The site on this LUD domain-containing protein poses a mixed chemical problem. An exposed strand offers backbone groups that need hydrogen-bond partners, while the helix and loops beside it place greasy side chains close to charged ones. A binder has to cover this surface without leaving polar groups buried and unpaired.

Target sequence: MSARERILARIGTAIGNHDAEIDAYLVEHPRGPAPALRDNLITHFRERALQLSSDVIEVAHPGEIPAQVAHYLAERGLPPRGACWPVVGSLPWGEANLEIAVRGANSQDMVGITGTFCAIAETGTLMMLSGPETPPSNSLLPETHIAILNTRRIVASMEDAWDLLRKEHKAPPRAVNFISGPSRTADIEQTVTLGAHGPYRVLIILVNA

Starting minibinder, 70 residues: QDKDEYILNFIMNPSFTREQAERQADQFIYYFFPGEEFEVEEEVDSDDDDDDGDEDDAVTYRNTLRRLRR

A model of the two together, with the target as the first chain:
């Protein structure tokens, strides 16, 4: 066996053992660390996100999200309508008198609603992956971005976020957006390429599931 | 075309330096394209026009990663 084959075998073994640990972890703790450690990550993430001028709301159940969004928009004089990703499209938006369309956002949309791949507690950062069902336009084009984040998907560090991405996705996304708060000046002119500026407002809705 | 291009955007992160953004490009390559060569184009785009630099303004870094073909 050549030295190269021995090196590749070691890499393959490490990856295989890593995959088995992920599977066992997902069965017993499907989305994150033990509850006490998770509470520390949630607190740290919230503190960082607030320091970076994001708004943060916690809910116990996803069904609470539409009422919280309706309240947030009304308090700020924002329209009760927007565009969202498919993953959050089944929420009962209509029961809160919200008109939420499942589609990518365009320049006329004032509100974009997304899920979140994961969040990084150390920096207060949302990690957003581009994809056909996760168009970046919903987080980057509207002046208001509402990100829905399962608290089990808060990790401690950027390195942990990359580990999570590699474990869950065989192929890389075309773009990764790390959003650590609103822009102080809203980017109102987006080109075909993804803008370098984020939205004027960021609301993060933490879902304790 | 764009099969060989990947983009990392860092939006409103005043604790991120250009060096830290480049390190994330290295992580992306390490995990998905180990041992392959990339050209990394770095851009800084700030929505702060003020040059005094004493505010917690949004700083956006963009890395465009292009895989080099052989």
């Amino acid at each position: 066996m050549s030295a190269r084959e021995r090196i590749l075998a070691r890499i393959g073994t490490a990856i295989g053992n890593h995959d088995a640990e992920i599977d066992a972890y997902l069965v017993e703790h499907p989305r994150g660390p033990a509850p006490a450690l998770r509470d520390n990550l949630i607190t740290h993430f919230r503190e960082r996100a607030l320091q970076l001028s994001s708004d943060v709301i916690e809910v116990a159940h996803p069904g609470e999200i539409p009422a919280q969004v309706a309240h947030y928009l009304a308090e700020r004089g924002l329209p009760p309508r927007g565009a969202c990703w498919p993953v959050v499209g089944s929420l009962p938006w209509g029961e809160a008198n919200l008109e939420i369309a499942v589609r990518g956002a365009n320049s006329q949309d004032m509100v974009g609603i997304t899920g979140t791949f994961c969040a990084i507690a150390e920096t207060g950062t949302l990690m957003m992956l581009s994809g056909p069902e996760t168009p970046p336009s919903n987080s980057l084009l509207p002046e208001t971005h509402i990100a829905i984040l399962n608290t089990r998907r808060i990790v401690a560090s950027m390195e942990d976020a990359w580990d999570l991405l590699r474990k869950e996705h065989k192929a890389p996304p075309r773009a990764v957006n790390f959003i650590s708060g609103p822009s102080r000046t809203a980017d109102i002119e987006q080109t075909v390429t993804l803008g370098a500026h984020g939205p004027y407002r960021v609301l993060i809705i933490l879902v304790n599931a | 075309q764009d099969k060989d291009e990947y983009i990392l955007n860092f939006i409103m992160n005043p604790s991120f330096t250009r060096e830290q953004a480049e390190r994330q490009a290295d992580q992306f390559i390490y995990y998905f394209f180990p041992g392959e060569e990339f050209e990394v184009e770095e851009e800084v785009d700030s929505d702060d026009d003020d040059d005094d630099g004493d505010e917690d303004d949004a700083v956006t870094y963009r890395n465009t990663l292009r895989r080099l073909r052989r």

All structures here are models, and the effects on binding are estimates drawn from them that no experiment has tested.

At the start, binder residues Ile7, Asn9 and Ile11 pair their backbone with the target between Arg174 and Ser180, and the binder's helix lies across target Met158, Trp162 and Arg166. Each round mutates the template, the best design so far, and is judged against it. Mutations are always in the binder, and any residue numbered above 70 is the target's.

## Round 1: Ile11His, Tyr31Arg

Ile11 sits in the pairing strand against target Ile179, while Tyr31, in the helix, rests on Trp162 and Arg166 and hydrogen bonds to Asp163. With both mutated, computed binding goes up, and this design becomes the template.

His11 keeps the backbone pairing, reaches Leu140 and Gly195, and hydrogen bonds to Asn177. Arg31 retains the tyrosine's packing partners and forms a salt bridge with Asp163. Better polar matching probably explains the gain, though the two contributions cannot be separated.

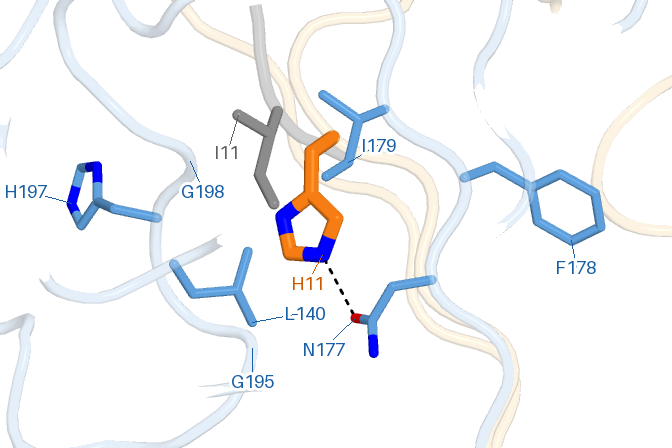
Ile11His near target Leu140, Asn177, Ile179 and Gly195, with the old side chain gray, the new one orange and target residues blue. Here and below, any dashes link polar atoms that lie close in one sampled model; the text counts only contacts that most of the models share.

## Round 2: Ile7Trp, His11Leu, Phe32Trp, Pro34Met

Ile7 and His11 pair with the target strand, Phe32 nestles among Leu165, Arg166, Ala171 and Pro172, and loop residue Pro34 has no lasting partner. The variant is expected to be a much weaker binder. It cannot be placed reliably on the target, so contacts offer no explanation, although a bulky tryptophan might disturb the pairing strand.

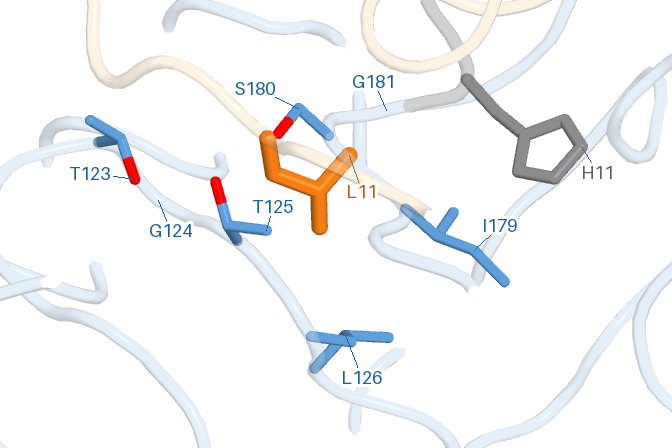
His11Leu, with the variant laid onto the template's pose, near target Thr125, Ile179 and Ser180.

## Round 3: Asp2Ile, Arg18Asp, Phe38Tyr, Glu42Asp

Asp2 grazes target Arg174, while Arg18 in the helix and Phe38 and Glu42 in the second strand lie outside the interface. Computed binding is essentially unchanged, and the template stays.

In a shifted pose, Asp18 and Asp42 form salt bridges with target Arg4 and Arg6, and Tyr38 leans on target Arg10. Such peripheral pairings may barely repay the cost of displacing water.

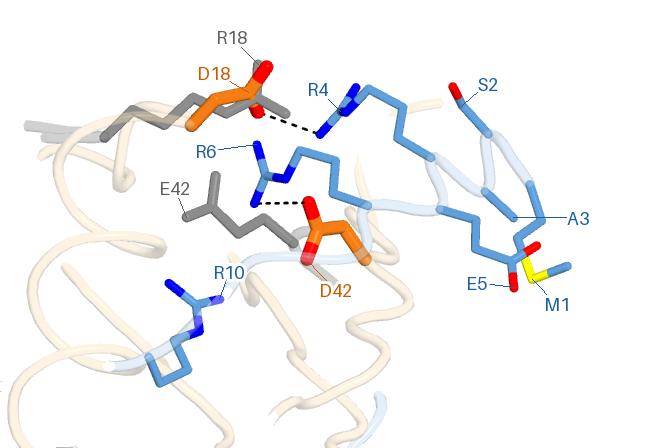
Glu42Asp and Arg18Asp beside the target's N-terminal Arg4, Arg6 and Arg10.

## Round 4: Arg18Gln, Ala58Tyr

Arg18 has no regular partner, and loop residue Ala58 only skims target Ser183, Arg184 and Thr185. The variant is predicted to bind about as well as the template and is not kept.

The binder shifts, with Tyr58 lying against Pro182 and Ser183 and hydrogen bonding to the Gly198 backbone; Gln18 stays free. Ordering a loop to make these contacts may cancel their benefit.

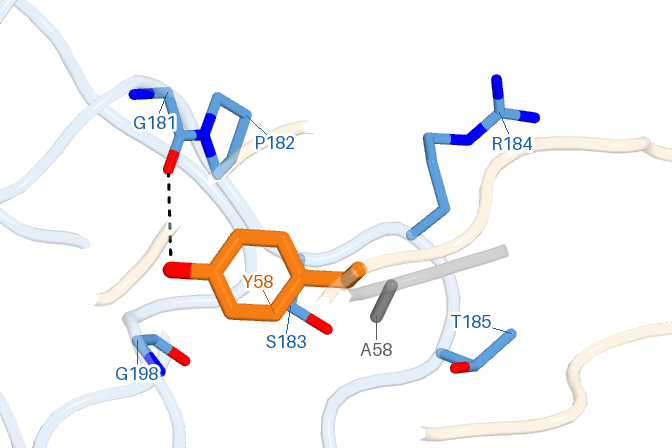
Ala58Tyr with target Pro182, Ser183 and Gly198.

## Round 5: Gly35Tyr, Phe38Glu

Neither Gly35, in the loop after the helix, nor Phe38 holds on to the target. Mutating them brings computed binding down.

The new side chains find no partner either, but the pose moves and binder Thr60 loses its hydrogen bond to the Ala196 backbone. The cause may lie within the binder, since glycine eases turns and phenylalanine often supports a fold.

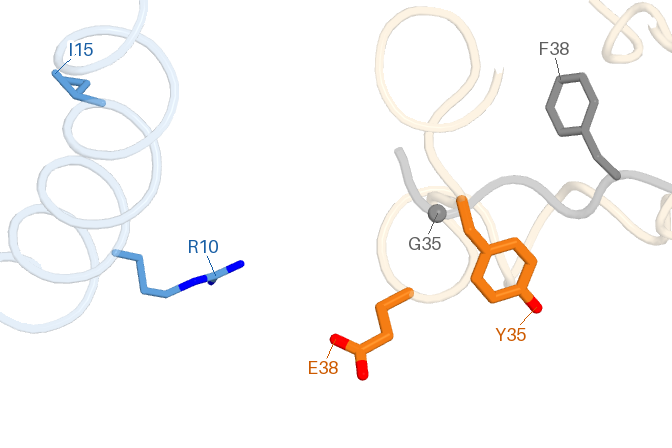
Gly35Tyr and Phe38Glu with target Arg10 and Ile15.

## Round 6: Pro34Ile, Arg62His

Pro34 is clear of the target, and Arg62, in the third strand, just brushes Leu194. This pair is expected to give a weaker binder.

Neither replacement engages the target. As the binder shifts, Arg31 packs less closely on Asp163 and the Thr60 hydrogen bond disappears again, which suggests an indirect effect on how it is seated.

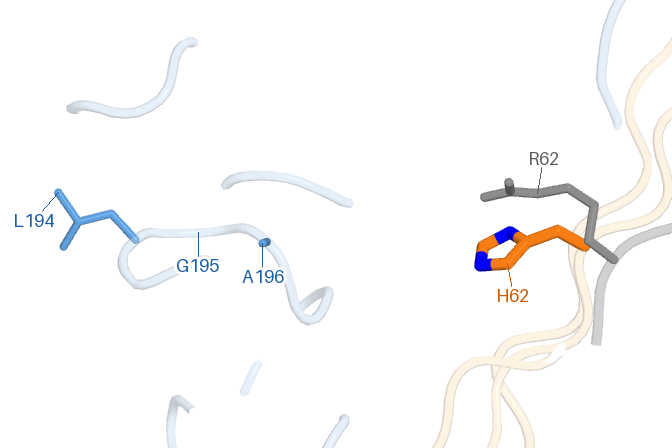
Arg62His near target Leu194, Gly195 and Ala196.

## Round 7: Ser15His, Gly35Leu, Asp50Gln, Glu55Trp

Among these loop residues, Glu55 forms a salt bridge with target Arg184, Ser15 grazes Thr123, and the others make no lasting contact. Computed binding goes down.

Trp55 still lies against Arg184 but cannot complement its charge, and a new contact between Leu35 and target Arg4 does not rescue the design. The lost ion pair is a plausible cause, as is removing Gly35 again.

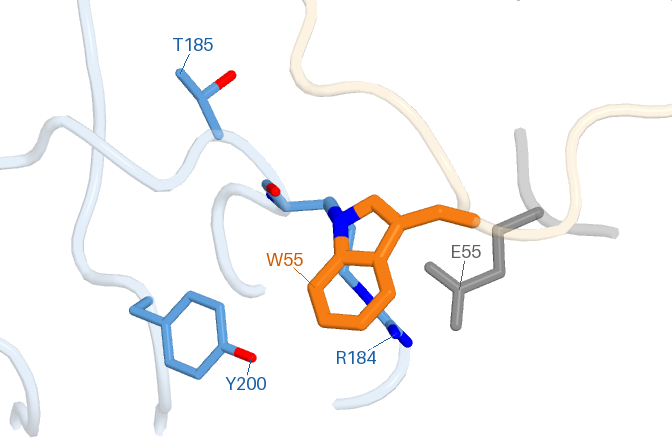
Glu55Trp beside target Arg184, Thr185 and Tyr200.

## Round 8: Tyr6Glu, Gln24Phe, Glu37Leu, Glu55Trp

Tyr6 rests on target Pro172 and Arg174, and Gln24 touches Met158 while hydrogen bonding to Trp162. Glu55 pairs with Arg184, and Glu37 is free. Here computed binding goes down sharply.

No dependable pose emerges, so any reason is tentative. The mutations remove an aromatic ring, a hydrogen-bonding amide and a complementary charge together, and any of these could matter.

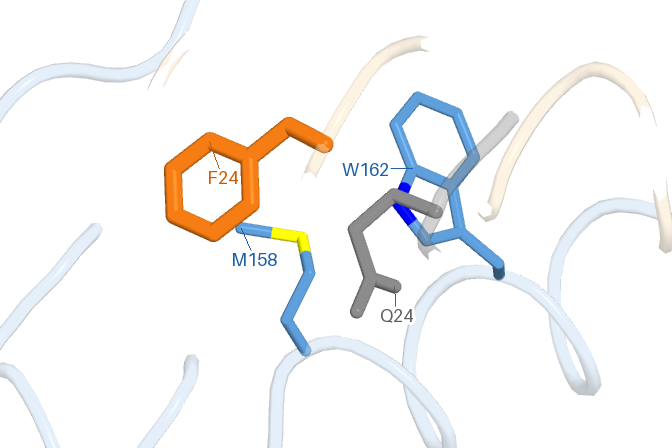
Gln24Phe with target Met158 and Trp162.

## Round 9: Glu5Ser, Arg18Lys, Gln24Asn, Tyr30Phe

Gln24 bridges target Met158 and Trp162, Glu5 skims Arg174, and helix residues Arg18 and Tyr30 do not engage the target. A much weaker binder is expected from this set.

Yet Asn24 keeps the glutamine's partners, Ser5 makes a backbone hydrogen bond with Arg174, and binder Arg23 gains a salt bridge to Glu159 in the shifted pose. The contacts do not account for so large a loss.

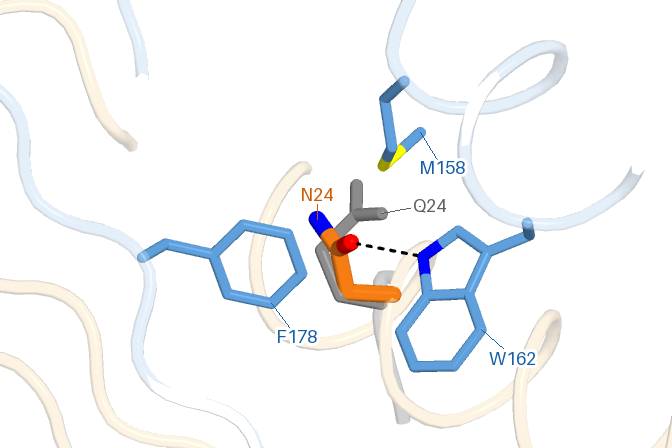
Gln24Asn among target Met158, Trp162 and Phe178.

## Round 10: Tyr6Gln, Arg62Gly

Tyr6 covers target Pro172 and Arg174 near the start of the pairing strand, and Arg62 lightly touches Leu194. The result is a large drop in computed binding.

Gln6 only grazes the surface that the ring covered, Gly62 contacts nothing, and the pose slips. Aromatic rings stack well on proline and arginine, and both replacements of Tyr6 accompany large losses, so the ring probably matters. Glycine may also loosen the third strand.

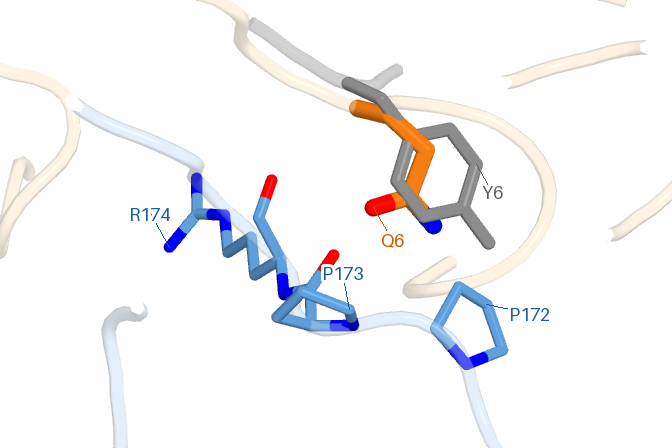
Tyr6Gln against target Pro172, Pro173 and Arg174.

## Round 11: Asn9Arg, His11Leu

Both Asn9 and His11 pair with the target strand and hydrogen bond to Asn177. Computed binding holds level, so the template is retained.

Arg9 reproduces the asparagine's contacts. Leu11 keeps the backbone pairing and packs against Leu140 and Ile179, but gives up Asn177. Histidine's side-chain hydrogen bond therefore looks dispensable, and leucine alone is unlikely to explain round 2.

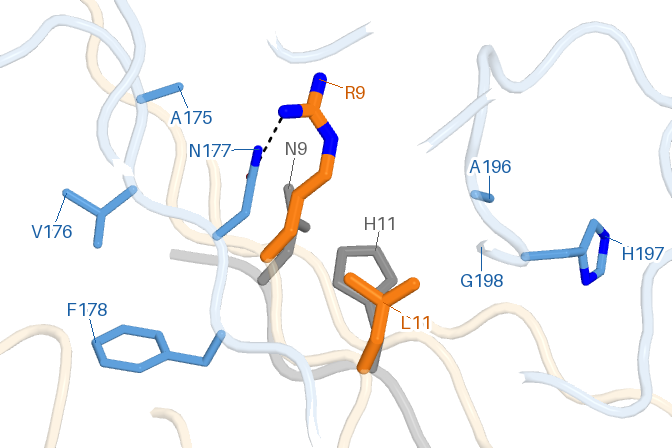
His11Leu and Asn9Arg along target Val176, Asn177 and Phe178.

## Round 12: Arg31Glu, Phe38Tyr, Glu39Leu, Glu55Trp

Arg31 and Glu55 form salt bridges with target Asp163 and Arg184, respectively, while Phe38 and Glu39 are off the interface. This design is expected to be a far weaker binder.

Glu31 puts a negative charge beside Asp163 and no longer rests on Trp162, and Trp55 forfeits the other ion pair. New backbone pairing between Tyr38 and target Gly12 does not compensate. Charge repulsion is a likely contributor, though it is not tested alone.

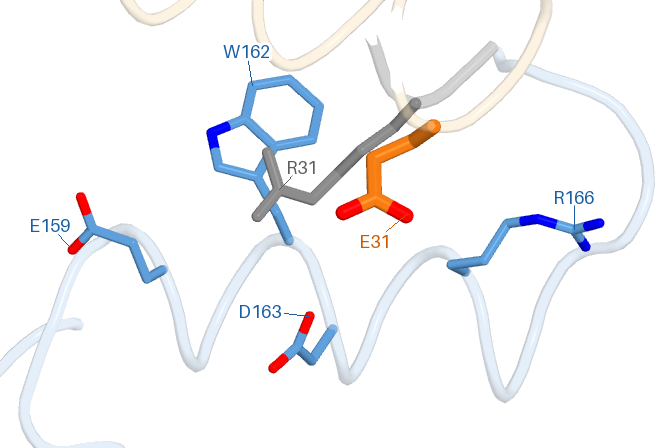
Arg31Glu facing target Glu159, Trp162, Asp163 and Arg166.

## Round 13: Phe28Tyr, Phe32Trp

On the binder's helix, Phe28 lies against target Trp162 and Pro172, and Phe32 against Leu165, Arg166, Ala171 and Pro172. Enlarging both makes no appreciable difference to computed binding, and neither mutation is carried forward.

Tyr28 adds a hydrogen bond to the Pro173 backbone and Trp32 extends to His169 and Lys170, but binder Phe16 leaves Thr123 and Met158. The patch seems to accept larger rings, with gains perhaps offset elsewhere.

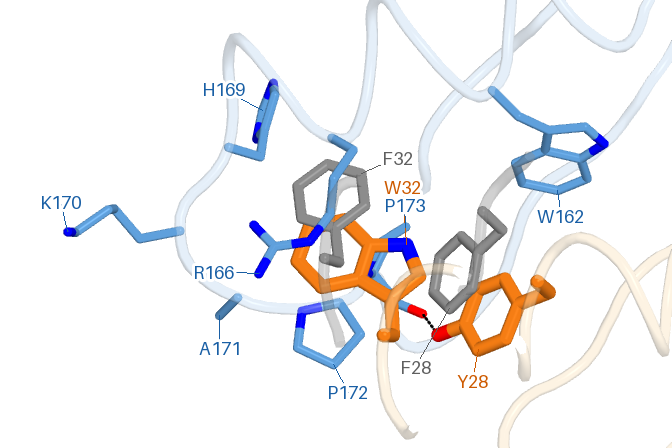
Phe32Trp and Phe28Tyr with target Trp162, Arg166, His169, Pro172 and Pro173.

## Round 14: Phe10Ala, Arg18Glu, Phe32Ile, Thr60Glu

Phe10 sits on target Phe178, Phe32 covers the patch around Leu165 and Pro172, Thr60 bonds to the Ala196 backbone, and Arg18 is free. Computed binding goes down steeply.

The model gives no trustworthy placement to inspect. Stripping aromatic bulk from both strand and helix plausibly undermines the hydrophobic center of the interface.

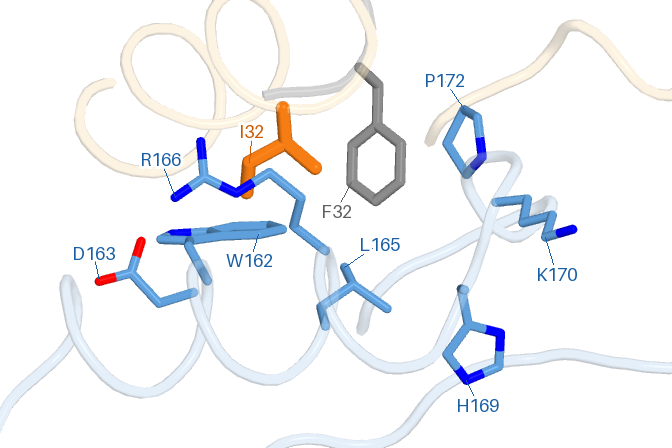
Phe32Ile near target Leu165, Arg166 and Pro172.

## Round 15: Phe33Tyr, Ala58Leu

Phe33, just past the helix, touches target Pro172, and Ala58 skims the loop around Ser183. The variant is expected to be neither a stronger nor a weaker binder, and the template stands.

Despite a shift in pose, Tyr33 keeps the proline contact and Leu58 scarcely reaches Ser183, so the added atoms apparently have little to do.

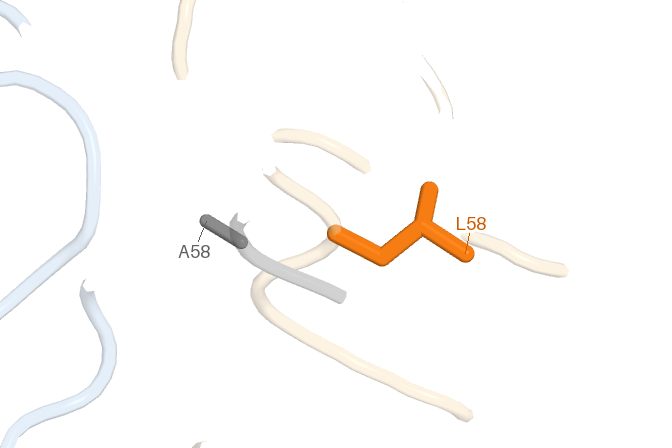
Ala58Leu, with the old binder laid onto the new pose and no target residue close enough to draw.

## Round 16: Phe10Leu, Asn13Arg, Arg23Tyr, Phe28Trp

Phe10 contacts target Phe178, and Asn13, just beyond the strand, hydrogen bonds to Ser180. In the helix, Arg23 is unpartnered and Phe28 meets Trp162 and Pro172. The combination is expected to be a stronger binder and becomes the template.

In an adjusted pose, Arg13 lies against target Leu52 and hydrogen bonds to its backbone and that of Pro182, while Tyr23 bonds to Glu159. Leu10 and Trp28 keep their predecessors' partners, and His11 trades its Asn177 bond for packing on Phe178. The new polar links may drive the gain, but no mutation is isolated.

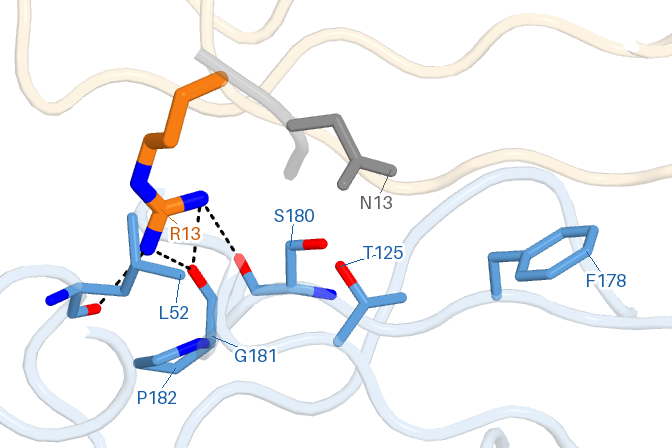
Asn13Arg with target Leu52, Ser180 and Pro182.

## Round 17: Leu8Val, Arg13Val

Leu8, in the pairing strand, rests on target Trp162 and Val176, and Arg13 links target Leu52 and Pro182. With valine at both positions, computed binding goes down a long way.

Val8 keeps Trp162 but exchanges Val176 for Phe178. Val13 cannot make side-chain hydrogen bonds and merely grazes Ser180. Losing arginine's reach is a likely cause, and altered packing at position 8 may add to it.

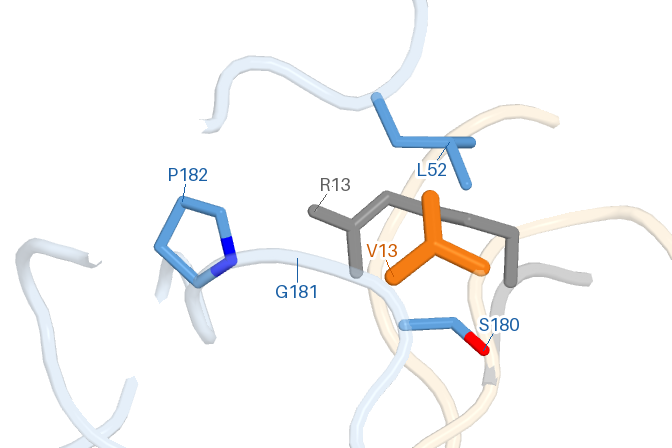
Arg13Val near target Leu52, Ser180, Gly181 and Pro182.

## What the target asks of a binder

The best design is that of round 16, carrying Phe10Leu, Ile11His, Asn13Arg, Arg23Tyr, Phe28Trp and Tyr31Arg. It is expected to be a much stronger binder than the start, and its interface is modeled with confidence.

Final sequence: QDKDEYILNLHMRPSFTREQAEYQADQWIYRFFPGEEFEVEEEVDSDDDDDDGDEDDAVTYRNTLRRLRR

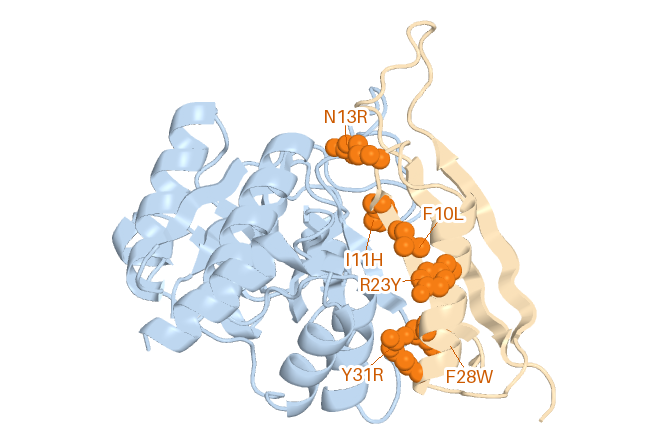
The final complex, with the target pale blue, the binder pale orange and side chains that differ from the start as orange spheres.

The predictions favor a strand, binder positions 7 to 11, paired with the target from Arg174 to Ser180. Around it they favor an aromatic ring at 6 over Pro172, leucine at 8, and leucine or phenylalanine at 10 against Phe178; the side chains at 9 and 11 have some latitude. The helix does best with glutamine at 24 and aromatic rings at 28 and 32, covering the surface between Trp162 and Pro172.

At the rim, the favored side chains are long hydrogen-bond donors: arginine at 31 for Asp163, arginine at 13 for the backbone of target Leu52 and Pro182, and tyrosine at 23 for Glu159. The models argue against an acid facing Asp163, smaller side chains at 8, 13 or 32, and bulky replacements for binder Gly35 or Glu55, while extra contacts with the target's N terminus bring no evident gain. Because every round combines mutations, each of these preferences remains an inference.